# Mutations in an antibody Fv directed at a bacterial aminotransferase-fold enzyme

The target is a bacterial aminotransferase class III-fold pyridoxal phosphate-dependent enzyme.

Target sequence: PGTHGSTFGGNPLAIAISTAALDVLKDEQLVERSERLGSFLLKALLQLKHPSIKEIRGSGLFIGIELNTDAAPFVDQLIQRGILCKDTHRTIIRLSPPLVIDKEEINQIVAAFQDVFKN

Starting Fv, numbered sequentially along each chain: VH: EVQLVESGGGVVQPGGSLRLSCAASGFTFSDYEMHWVRQAPGKGLEWVSVITFNGRLKYYADSVKGRFSISRDDSKNSLYLQMNSLRTEDTALYYCAKGLTSVGSGMIPTLGAMAVWGQGTTVTVSS VL: QSVLTQPPSASGTPGQRVTISCSGSSSNIGGYYVNWYQQLPGTAPKLLIYSNSKRPSGVPDRFSGSKSGTSASLAISGLQSEDEADYYCAALDSNGRTVFGGGTKLTVL

Backbone model:
């Protein structure tokens, strides 16, 4: 009892089984976490109250922000703040959250949008 | 396989001009920022310039600002550096480099991170 | 003159841990991510560490990066002869430019 090291088990088979179970749980937790963070991002962006915003839509991993005006100046301001997004169809900002995005990165995206889209 | 192949280097006199090219393949060129970095013989790395994926934002080192112009042609998967008013201190091996994060992936950008480098093209400025 | 300060050289014996420091200011390392590049003799640089501490695919976990305040550090544990190279730190600055350190020549004794 207690002679085994930091990973808390010396049995190679028990370690192998534990590692496999952890990998499966990790994959499932990553997918669920990513969906939760993606939903948080969309919800936060829906709170923006800027006169240039016509509509905000989400579809799977993609978020589209349609403006009443050209998107390029807003995209360029977002890029300057470290947010990689595209303008498409002249008036749409497209944002595709990465699969491995973490909470701090989501908060940075939200903060940048809030700053660029101040009323 | 991502490849970057620089060309256009050569020997010029001070005050001359050269245009460097970087041919890119193996990735969606229009999704990435692109850089020029130079290395004088026996010296360290000196960043020269960057152009964003959409081509609208361009930045230059103070040492080249006003003399060098970066551009990209996404239809040809090519990056360019127009170098004017060349000086002897511009003598170096010039690398092009591809940014790390694709805009298409939506990842938070790691601006300044240069994931893939070419082999470089040599520019010699001497009389 | 490089904007970021690195020691010009470092050395260690195989199996040792070596650290390479990189010192900047609030206008670069203090506010922005640090990247590290390895340059083997006669070759182009290779991205070794990005975003302060992350490793690209294919970079062994014995390479690690960290950042504290206006300084960054690259650590190489389990030093091997193939680690003999020049190492450069880099960061964005507040003007949207990339600044490099002067490079550190690592010798494996």
């Amino acid at each position: 009892p207690g002679t085994h090291g930091s990973t808390f088990g010396g049995n190679p088979l028990a370690i192998a089984i534990s590692t496999a179970a952890l990998d499966v749980l990790k994959d499932e937790q990553l997918v669920e976490r990513s969906e939760r963070l993606g939903s948080f991002l969309l919800k936060a962006l829906l709170q923006l109250k800027h006169p240039s915003i016509k509509e905000i839509r989400g579809s799977g991993l993609f978020i589209g922000i349609e403006l009443n005006t050209d998107a390029a100046p807003f995209v360029d301001q977002l890029i300057q703040r470290g947010i990689l997004c595209k303008d498409t169809h002249r008036t749409i900002i497209r944002l595709s959250p990465p699969l491995v995005i973490d909470k701090e990165e989501i908060n940075q995206i939200v903060a940048a949008f809030q700053d660029v889209f101040k009323n | 396989e991502v490849q970057l192949v620089e060309s256009g280097g050569g020997v010029v006199q001070p005050g001359g001009s050269l245009r460097l090219s970087c041919a890119a393949s193996g990735f969606t060129f229009s999704d990435y920022e692109m850089h020029w970095v130079r290395q004088a013989p026996g010296k360290g790395l000196e960043w020269v310039s960057v152009i964003t994926f959409n081509g609208r934002l361009k930045y230059y080192a103070d040492s080249v600002k006003g003399r060098f112009s970066i551009s990209r042609d996404d239809s040809k998967n090519s990056l360019y550096l127009q170098m004017n008013s060349l000086r002897t201190e511009d003598t170096a091996l010039y690398y092009c480099a591809k940014g790390l994060t694709s805009v298409g992936s939506g990842m938070i950008p790691t601006l300044g991170a240069m994931a893939v480098w070419g082999q470089g093209t040599t520019v010699t400025v001497s009389s | 003159q490089s904007v970021l300060t690195q020691p010009p050289s470092a050395s260690g014996t195989p199996g040792q841990r070596v650290t390479i420091s990189c010192s900047g200011s609030s206008s670069n390392i203090g506010g922005y991510y640090v990247n590290w590049y390895q340059q083997l003799p006669g070759t182009a640089p290779k991205l070794l560490i990005y975003s302060n501490s992350k490793r690209p695919s294919g970079v062994p976990d014995r390479f690690s990066g960290s950042k504290s305040g206006t300084s960054a550090s690259l650590a190489i544990s389990g030093l091997q002869s193939e680690d003999e190279a020049d190492y450069y730190c880099a960061a964005l600055d507040s003007n949207g430019r990339t600044v490099f350190g002067g490079g550190t020549k690592l010798t494996v004794l």

All structures and binding effects described here are inferred by computation, not measured.

## Heavy Met107 to Val

Mutating heavy Met107 to Val, in CDR-H3, improves predicted binding. Methionine rests against target Pro98, whereas valine only grazes target Leu84 and Pro98. Nearby, heavy Ile108 takes over the contact with target Leu84 from heavy Pro109, which now meets target Glu105. The shorter, branched side chain may let the loop settle better. This variant becomes the parent.

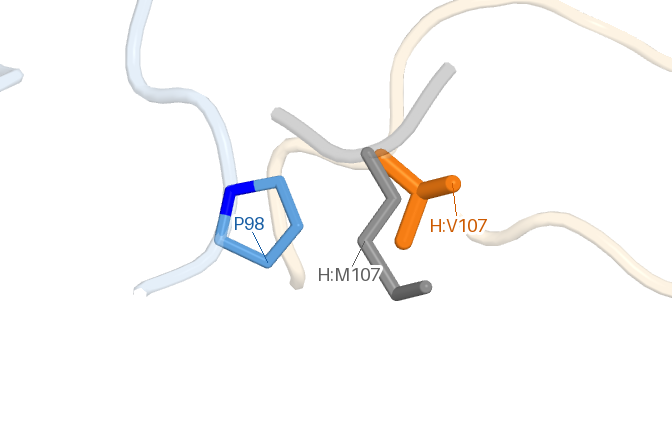
Heavy Met107 to Val beside target Pro98, with the old side chain gray, the new one orange and the target blue. Dashes in these pictures mark polar contacts in a single prediction; the text goes by what most predictions agree on, which may be fewer bonds.

## Heavy Leu57 to Phe

Heavy Leu57 to Phe, in CDR-H2, is predicted to be very harmful. Leucine lies against Asp76 and Ile79 on a target helix. The variant cannot be placed reliably, so its contacts are unknown, but a rigid ring may fit this surface poorly.

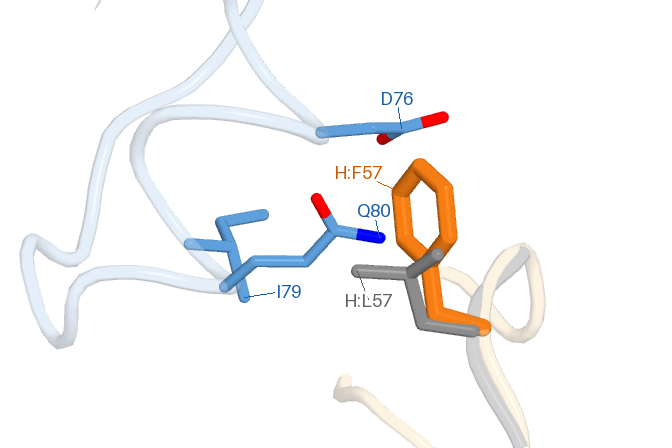
Heavy Leu57 to Phe, overlaid on the parent's pose, with target Asp76, Ile79 and Gln80.

## Heavy Val103 to Ser

Predicted binding is reduced when heavy Val103, in CDR-H3, becomes Ser. Valine covers target Leu84, Cys85 and Lys86; serine reaches only the lysine, to which it hydrogen bonds. Heavy Gly104 and Ser105 gain backbone hydrogen bonds, but packing is lost between heavy Ile108 and target Leu84, and between light Tyr33 and target Gln108. The polar gains apparently do not repay the lost packing, and valine stays.

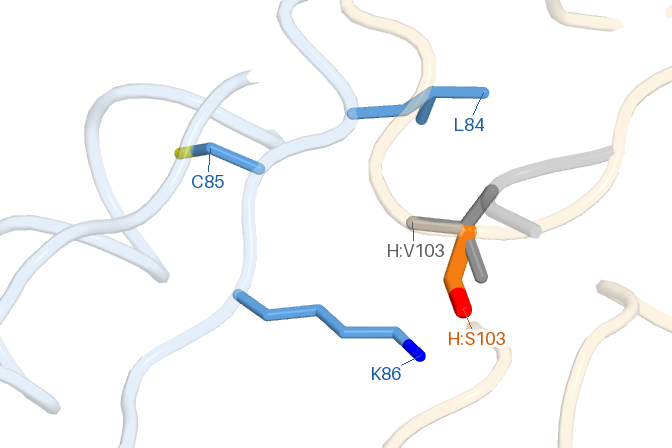
Heavy Val103 to Ser with target Leu84, Cys85 and Lys86.

## Heavy Ile108 to Asp

Changing heavy Ile108 to Asp, also in CDR-H3, greatly reduces predicted binding. Isoleucine sits among target Ile83, Leu84 and Ile109. Aspartate keeps the leucine contact and adds a backbone hydrogen bond with target Gly82. Heavy Gly104 and Gly106 also gain hydrogen bonds, but heavy Val103 leaves target Cys85 and Lys86. Stripping water from a charge beside hydrophobic residues probably costs more than these bonds return.

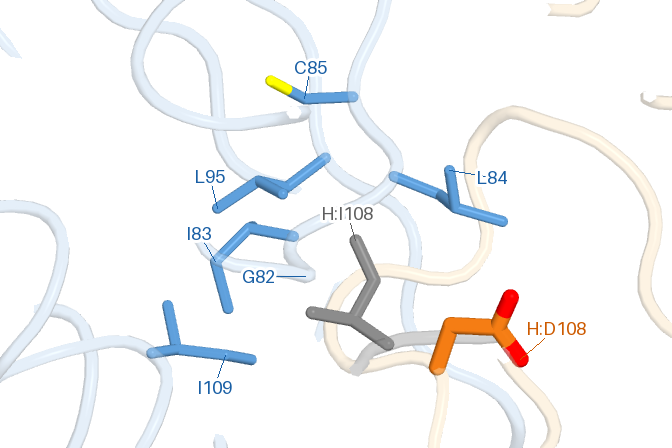
Heavy Ile108 to Asp amid target Gly82, Ile83, Leu84, Cys85, Leu95 and Ile109.

## Heavy Ser102 to Gly

The CDR-H3 mutation of heavy Ser102 to Gly is predicted to be helpful. Serine only brushes target Leu84, and glycine has no persistent partner, although heavy Ile108 gains contact with target Pro98. Direct contacts explain little here; glycine may allow a more favorable loop conformation. The mutation joins heavy Val107 in the parent.

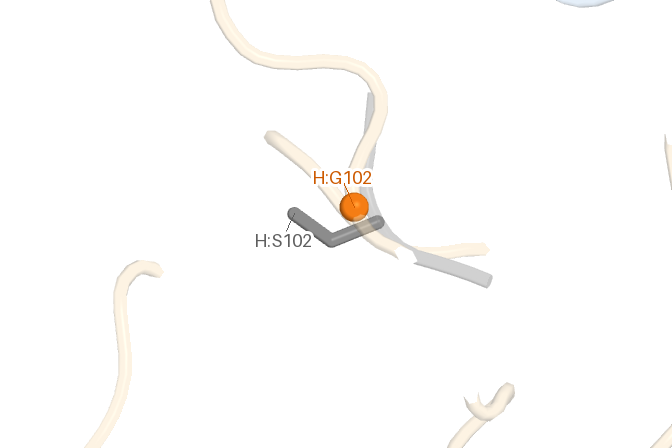
Heavy Ser102 to Gly, with no target residue near enough to show.

## Heavy Phe53 to Tyr

Heavy Phe53 to Tyr, in CDR-H2, reduces predicted binding. Phenylalanine spans target Ile79, Leu84 and Lys86. Tyrosine retains only the isoleucine contact and hydrogen bonds to the backbone of target Cys85. Heavy Tyr59 and Leu111 gain contacts, but target Lys86 loses its salt bridge with heavy Asp31 and its hydrogen bond with heavy Gly104. Accommodating the hydroxyl may disturb the arrangement around that lysine, and the parent keeps phenylalanine.

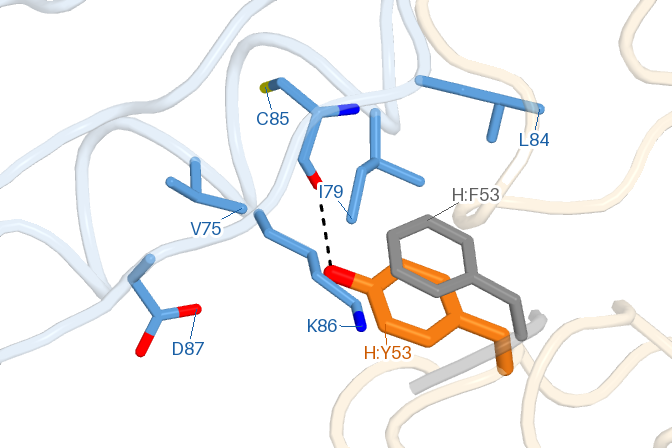
Heavy Phe53 to Tyr with target Val75, Ile79 and Leu84 through Asp87.

## Heavy Asn54 to Asp

With heavy Asn54 mutated to Asp in CDR-H2, predicted binding is sharply reduced. In this parent, asparagine lightly touches target Val75, Asp76 and Ile79, while aspartate holds no stable contact. Despite gains at heavy Leu111 and light Tyr32, heavy Asp31 loses its salt bridge and heavy Phe53 leaves target Ile79 and Lys86. A plausible cause is that the amide can donate a hydrogen bond to target Asp76, as in the starting design, whereas a carboxylate would repel it.

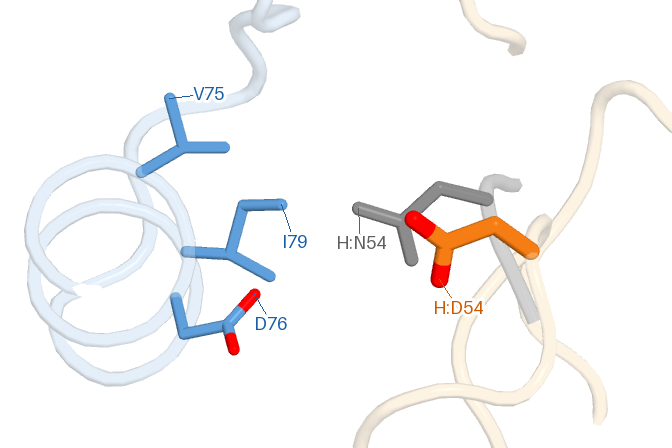
Heavy Asn54 to Asp near target Val75, Asp76 and Ile79.

## Light Tyr33 to Thr

Light Tyr33 to Thr, in CDR-L1, is predicted to be harmful. Tyrosine lies against Gln108 on a target helix and hydrogen bonds to it; threonine scarcely reaches it. The pose shifts, and heavy Leu111 meets target Gly82, but heavy Asp31, Gly104 and Ile108 lose polar contacts. The long aromatic side chain may help orient the Fv, and it is retained.

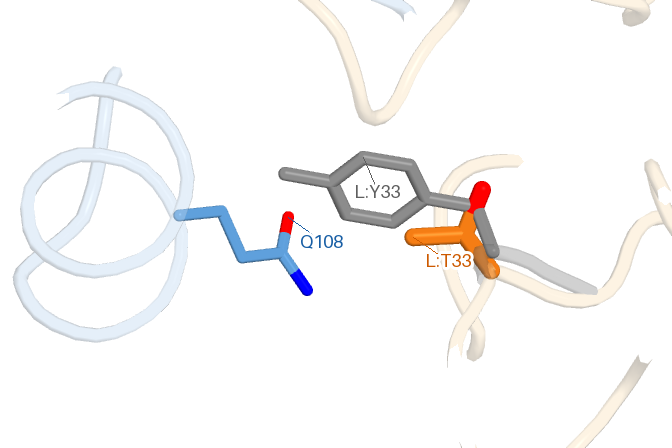
Light Tyr33 to Thr beside target Gln108, with the parent overlaid on the new pose.

## Heavy Pro109 to Ala

Predicted binding is improved by mutating heavy Pro109 to Ala in CDR-H3. Proline contacts target Ile83, Glu105, Gln108 and Ile109. In a shifted pose, alanine instead lies against target Gly82 and Leu84 and forms a backbone hydrogen bond with the glycine. Heavy Val107 likewise pairs with the backbone of target Leu84, heavy Thr101 meets that leucine, and heavy Tyr59 hydrogen bonds to target Gln80. Some contacts with target Cys85 and Lys86 are lost.

Unlike proline, alanine has a backbone NH and more conformational freedom, which may help CDR-H3 align with the target loop. The mutation is carried forward with heavy Gly102 and Val107.

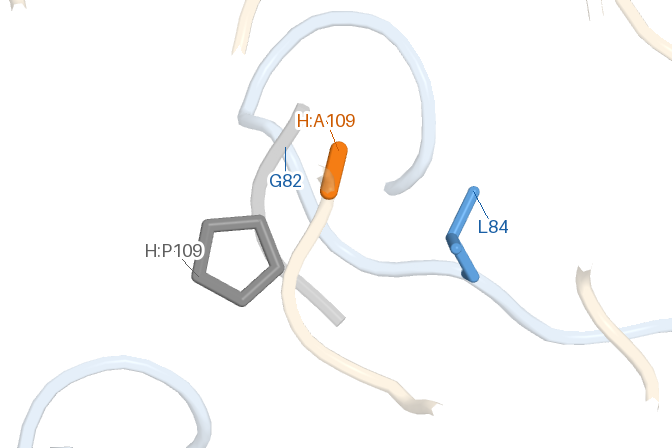
Heavy Pro109 to Ala beside target Gly82 and Leu84, with the parent overlaid on the new pose.

## Light Tyr32 to Arg

Light Tyr32 to Arg, in CDR-L1, leaves predicted binding essentially unchanged. Neither residue engages the target consistently, which probably explains why such different chemistry is tolerated. The parent keeps tyrosine.

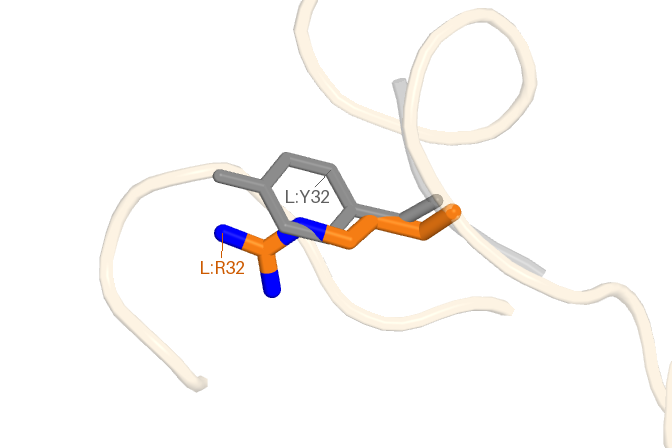
Light Tyr32 to Arg, with no target residue close enough to appear.

## Heavy Leu57 to Lys

Mutating heavy Leu57 to Lys strongly reduces predicted binding. Leucine now contacts target Asp76, Ile79 and Gln80. Lysine keeps only the aspartate contact, without forming a salt bridge, and heavy Tyr59 loses its hydrogen bond to target Gln80. Despite the nearby negative charge, this site seems to prefer a compact hydrophobic side chain.

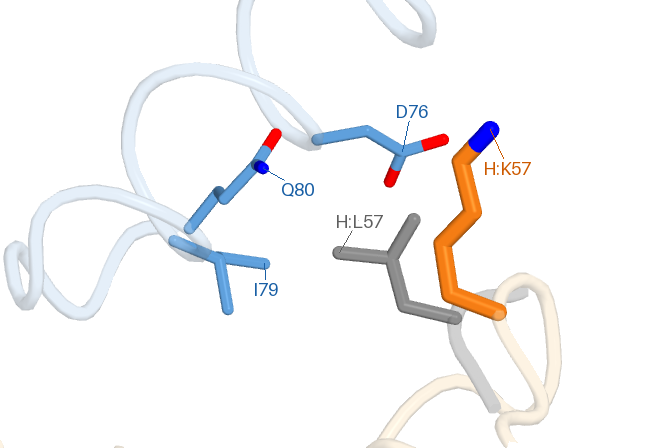
Heavy Leu57 to Lys with target Asp76, Ile79 and Gln80.

## Heavy Arg56 to Tyr

Heavy Arg56 to Tyr, in CDR-H2, is predicted to be severely harmful. Arginine runs along target Ala72 and Asp76 and forms salt bridges with target Asp76 and Asp87, linking a helix to a strand. No dependable pose emerges for the variant. The likely cause is the loss of a positive charge between these acidic residues.

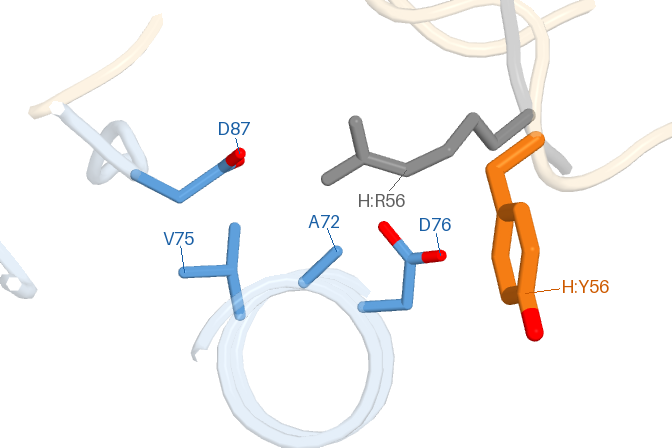
Heavy Arg56 to Tyr, overlaid on the parent's pose, with target Ala72, Val75, Asp76 and Asp87.

## Heavy Leu57 to Trp

Predicted binding is greatly reduced in the trial of heavy Leu57 to Trp. Leucine fits against target Asp76, Ile79 and Gln80, but the variant's placement is too uncertain to assign contacts. Together with phenylalanine and lysine, tryptophan suggests that both leucine's shape and its nonpolar character matter.

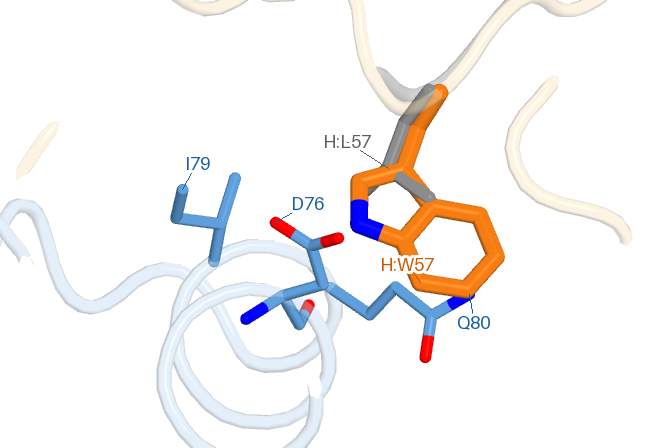
Heavy Leu57 to Trp, overlaid on the parent's pose, with target Asp76, Ile79 and Gln80.

## Heavy Asn54 to Gly

Changing heavy Asn54 to Gly is predicted to be highly harmful. In the current parent, asparagine hydrogen bonds to target Asp76; with glycine, the binding arrangement is unresolved. Glycine and aspartate both lack the side-chain donor, so its loss could explain both outcomes, which charge repulsion alone cannot.

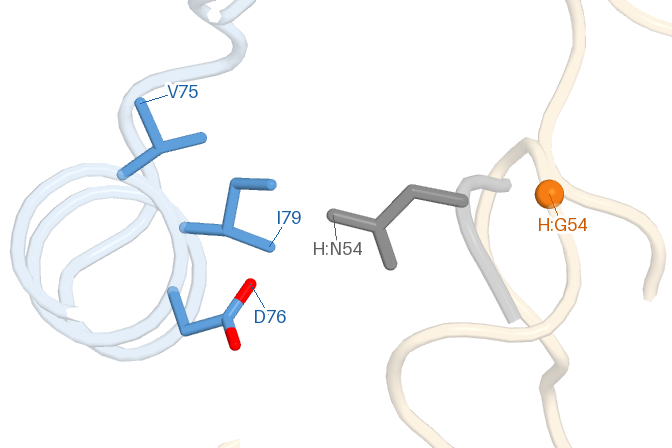
Heavy Asn54 to Gly near target Val75, Asp76 and Ile79.

## The design with heavy Gly102, Val107 and Ala109

The best design combines heavy Ser102 to Gly, Met107 to Val and Pro109 to Ala. Its predicted binding is greatly improved over the start, and its interface is modelled with confidence.

Final sequence: VH: EVQLVESGGGVVQPGGSLRLSCAASGFTFSDYEMHWVRQAPGKGLEWVSVITFNGRLKYYADSVKGRFSISRDDSKNSLYLQMNSLRTEDTALYYCAKGLTGVGSGVIATLGAMAVWGQGTTVTVSS VL: QSVLTQPPSASGTPGQRVTISCSGSSSNIGGYYVNWYQQLPGTAPKLLIYSNSKRPSGVPDRFSGSKSGTSASLAISGLQSEDEADYYCAALDSNGRTVFGGGTKLTVL

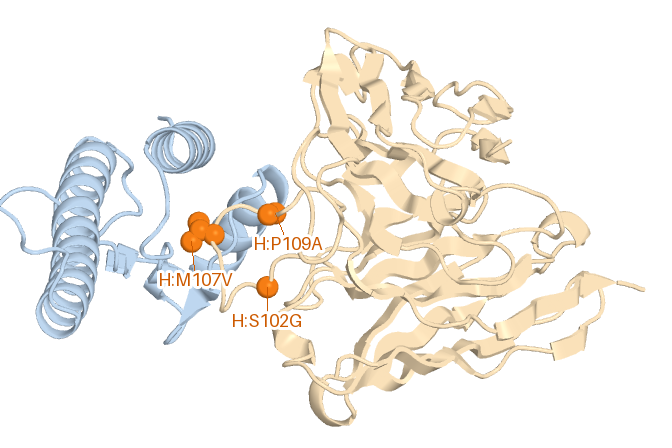
The final complex, with the target pale blue, the binder pale orange and the side chains that differ from the start as orange spheres.

## What the target wants from a binder

In CDR-H2, the predictions favor keeping the starting chemistry: a positive heavy Arg56 between target Asp76 and Asp87, a neutral donor at heavy Asn54 facing target Asp76, a branched aliphatic heavy Leu57 against the helix, and an unsubstituted ring at heavy Phe53 over target Ile79 and Leu84. Heavy Asp31 in CDR-H1 and heavy Tyr59 add polar contacts with target Lys86 and Gln80, respectively, though neither is tested by mutation.

In CDR-H3, they favor hydrophobic side chains at heavy Val103 and Ile108, with smaller residues at heavy 102, 107 and 109. The resulting loop pairs with the backbone of target Gly82 and Leu84, while heavy Val107 nestles against target Leu95, Pro97 and Ile109. Tyrosine is preferred to threonine at light 33, although it is not among the final contacts, and light 32 tolerates arginine.

The predictions disfavor negative charge at heavy 54 or 108, glycine at heavy 54, tyrosine at heavy 56, and aromatic residues or lysine at heavy 57. They also disfavor giving up hydrophobic packing for a new hydrogen bond at heavy 53 or 103.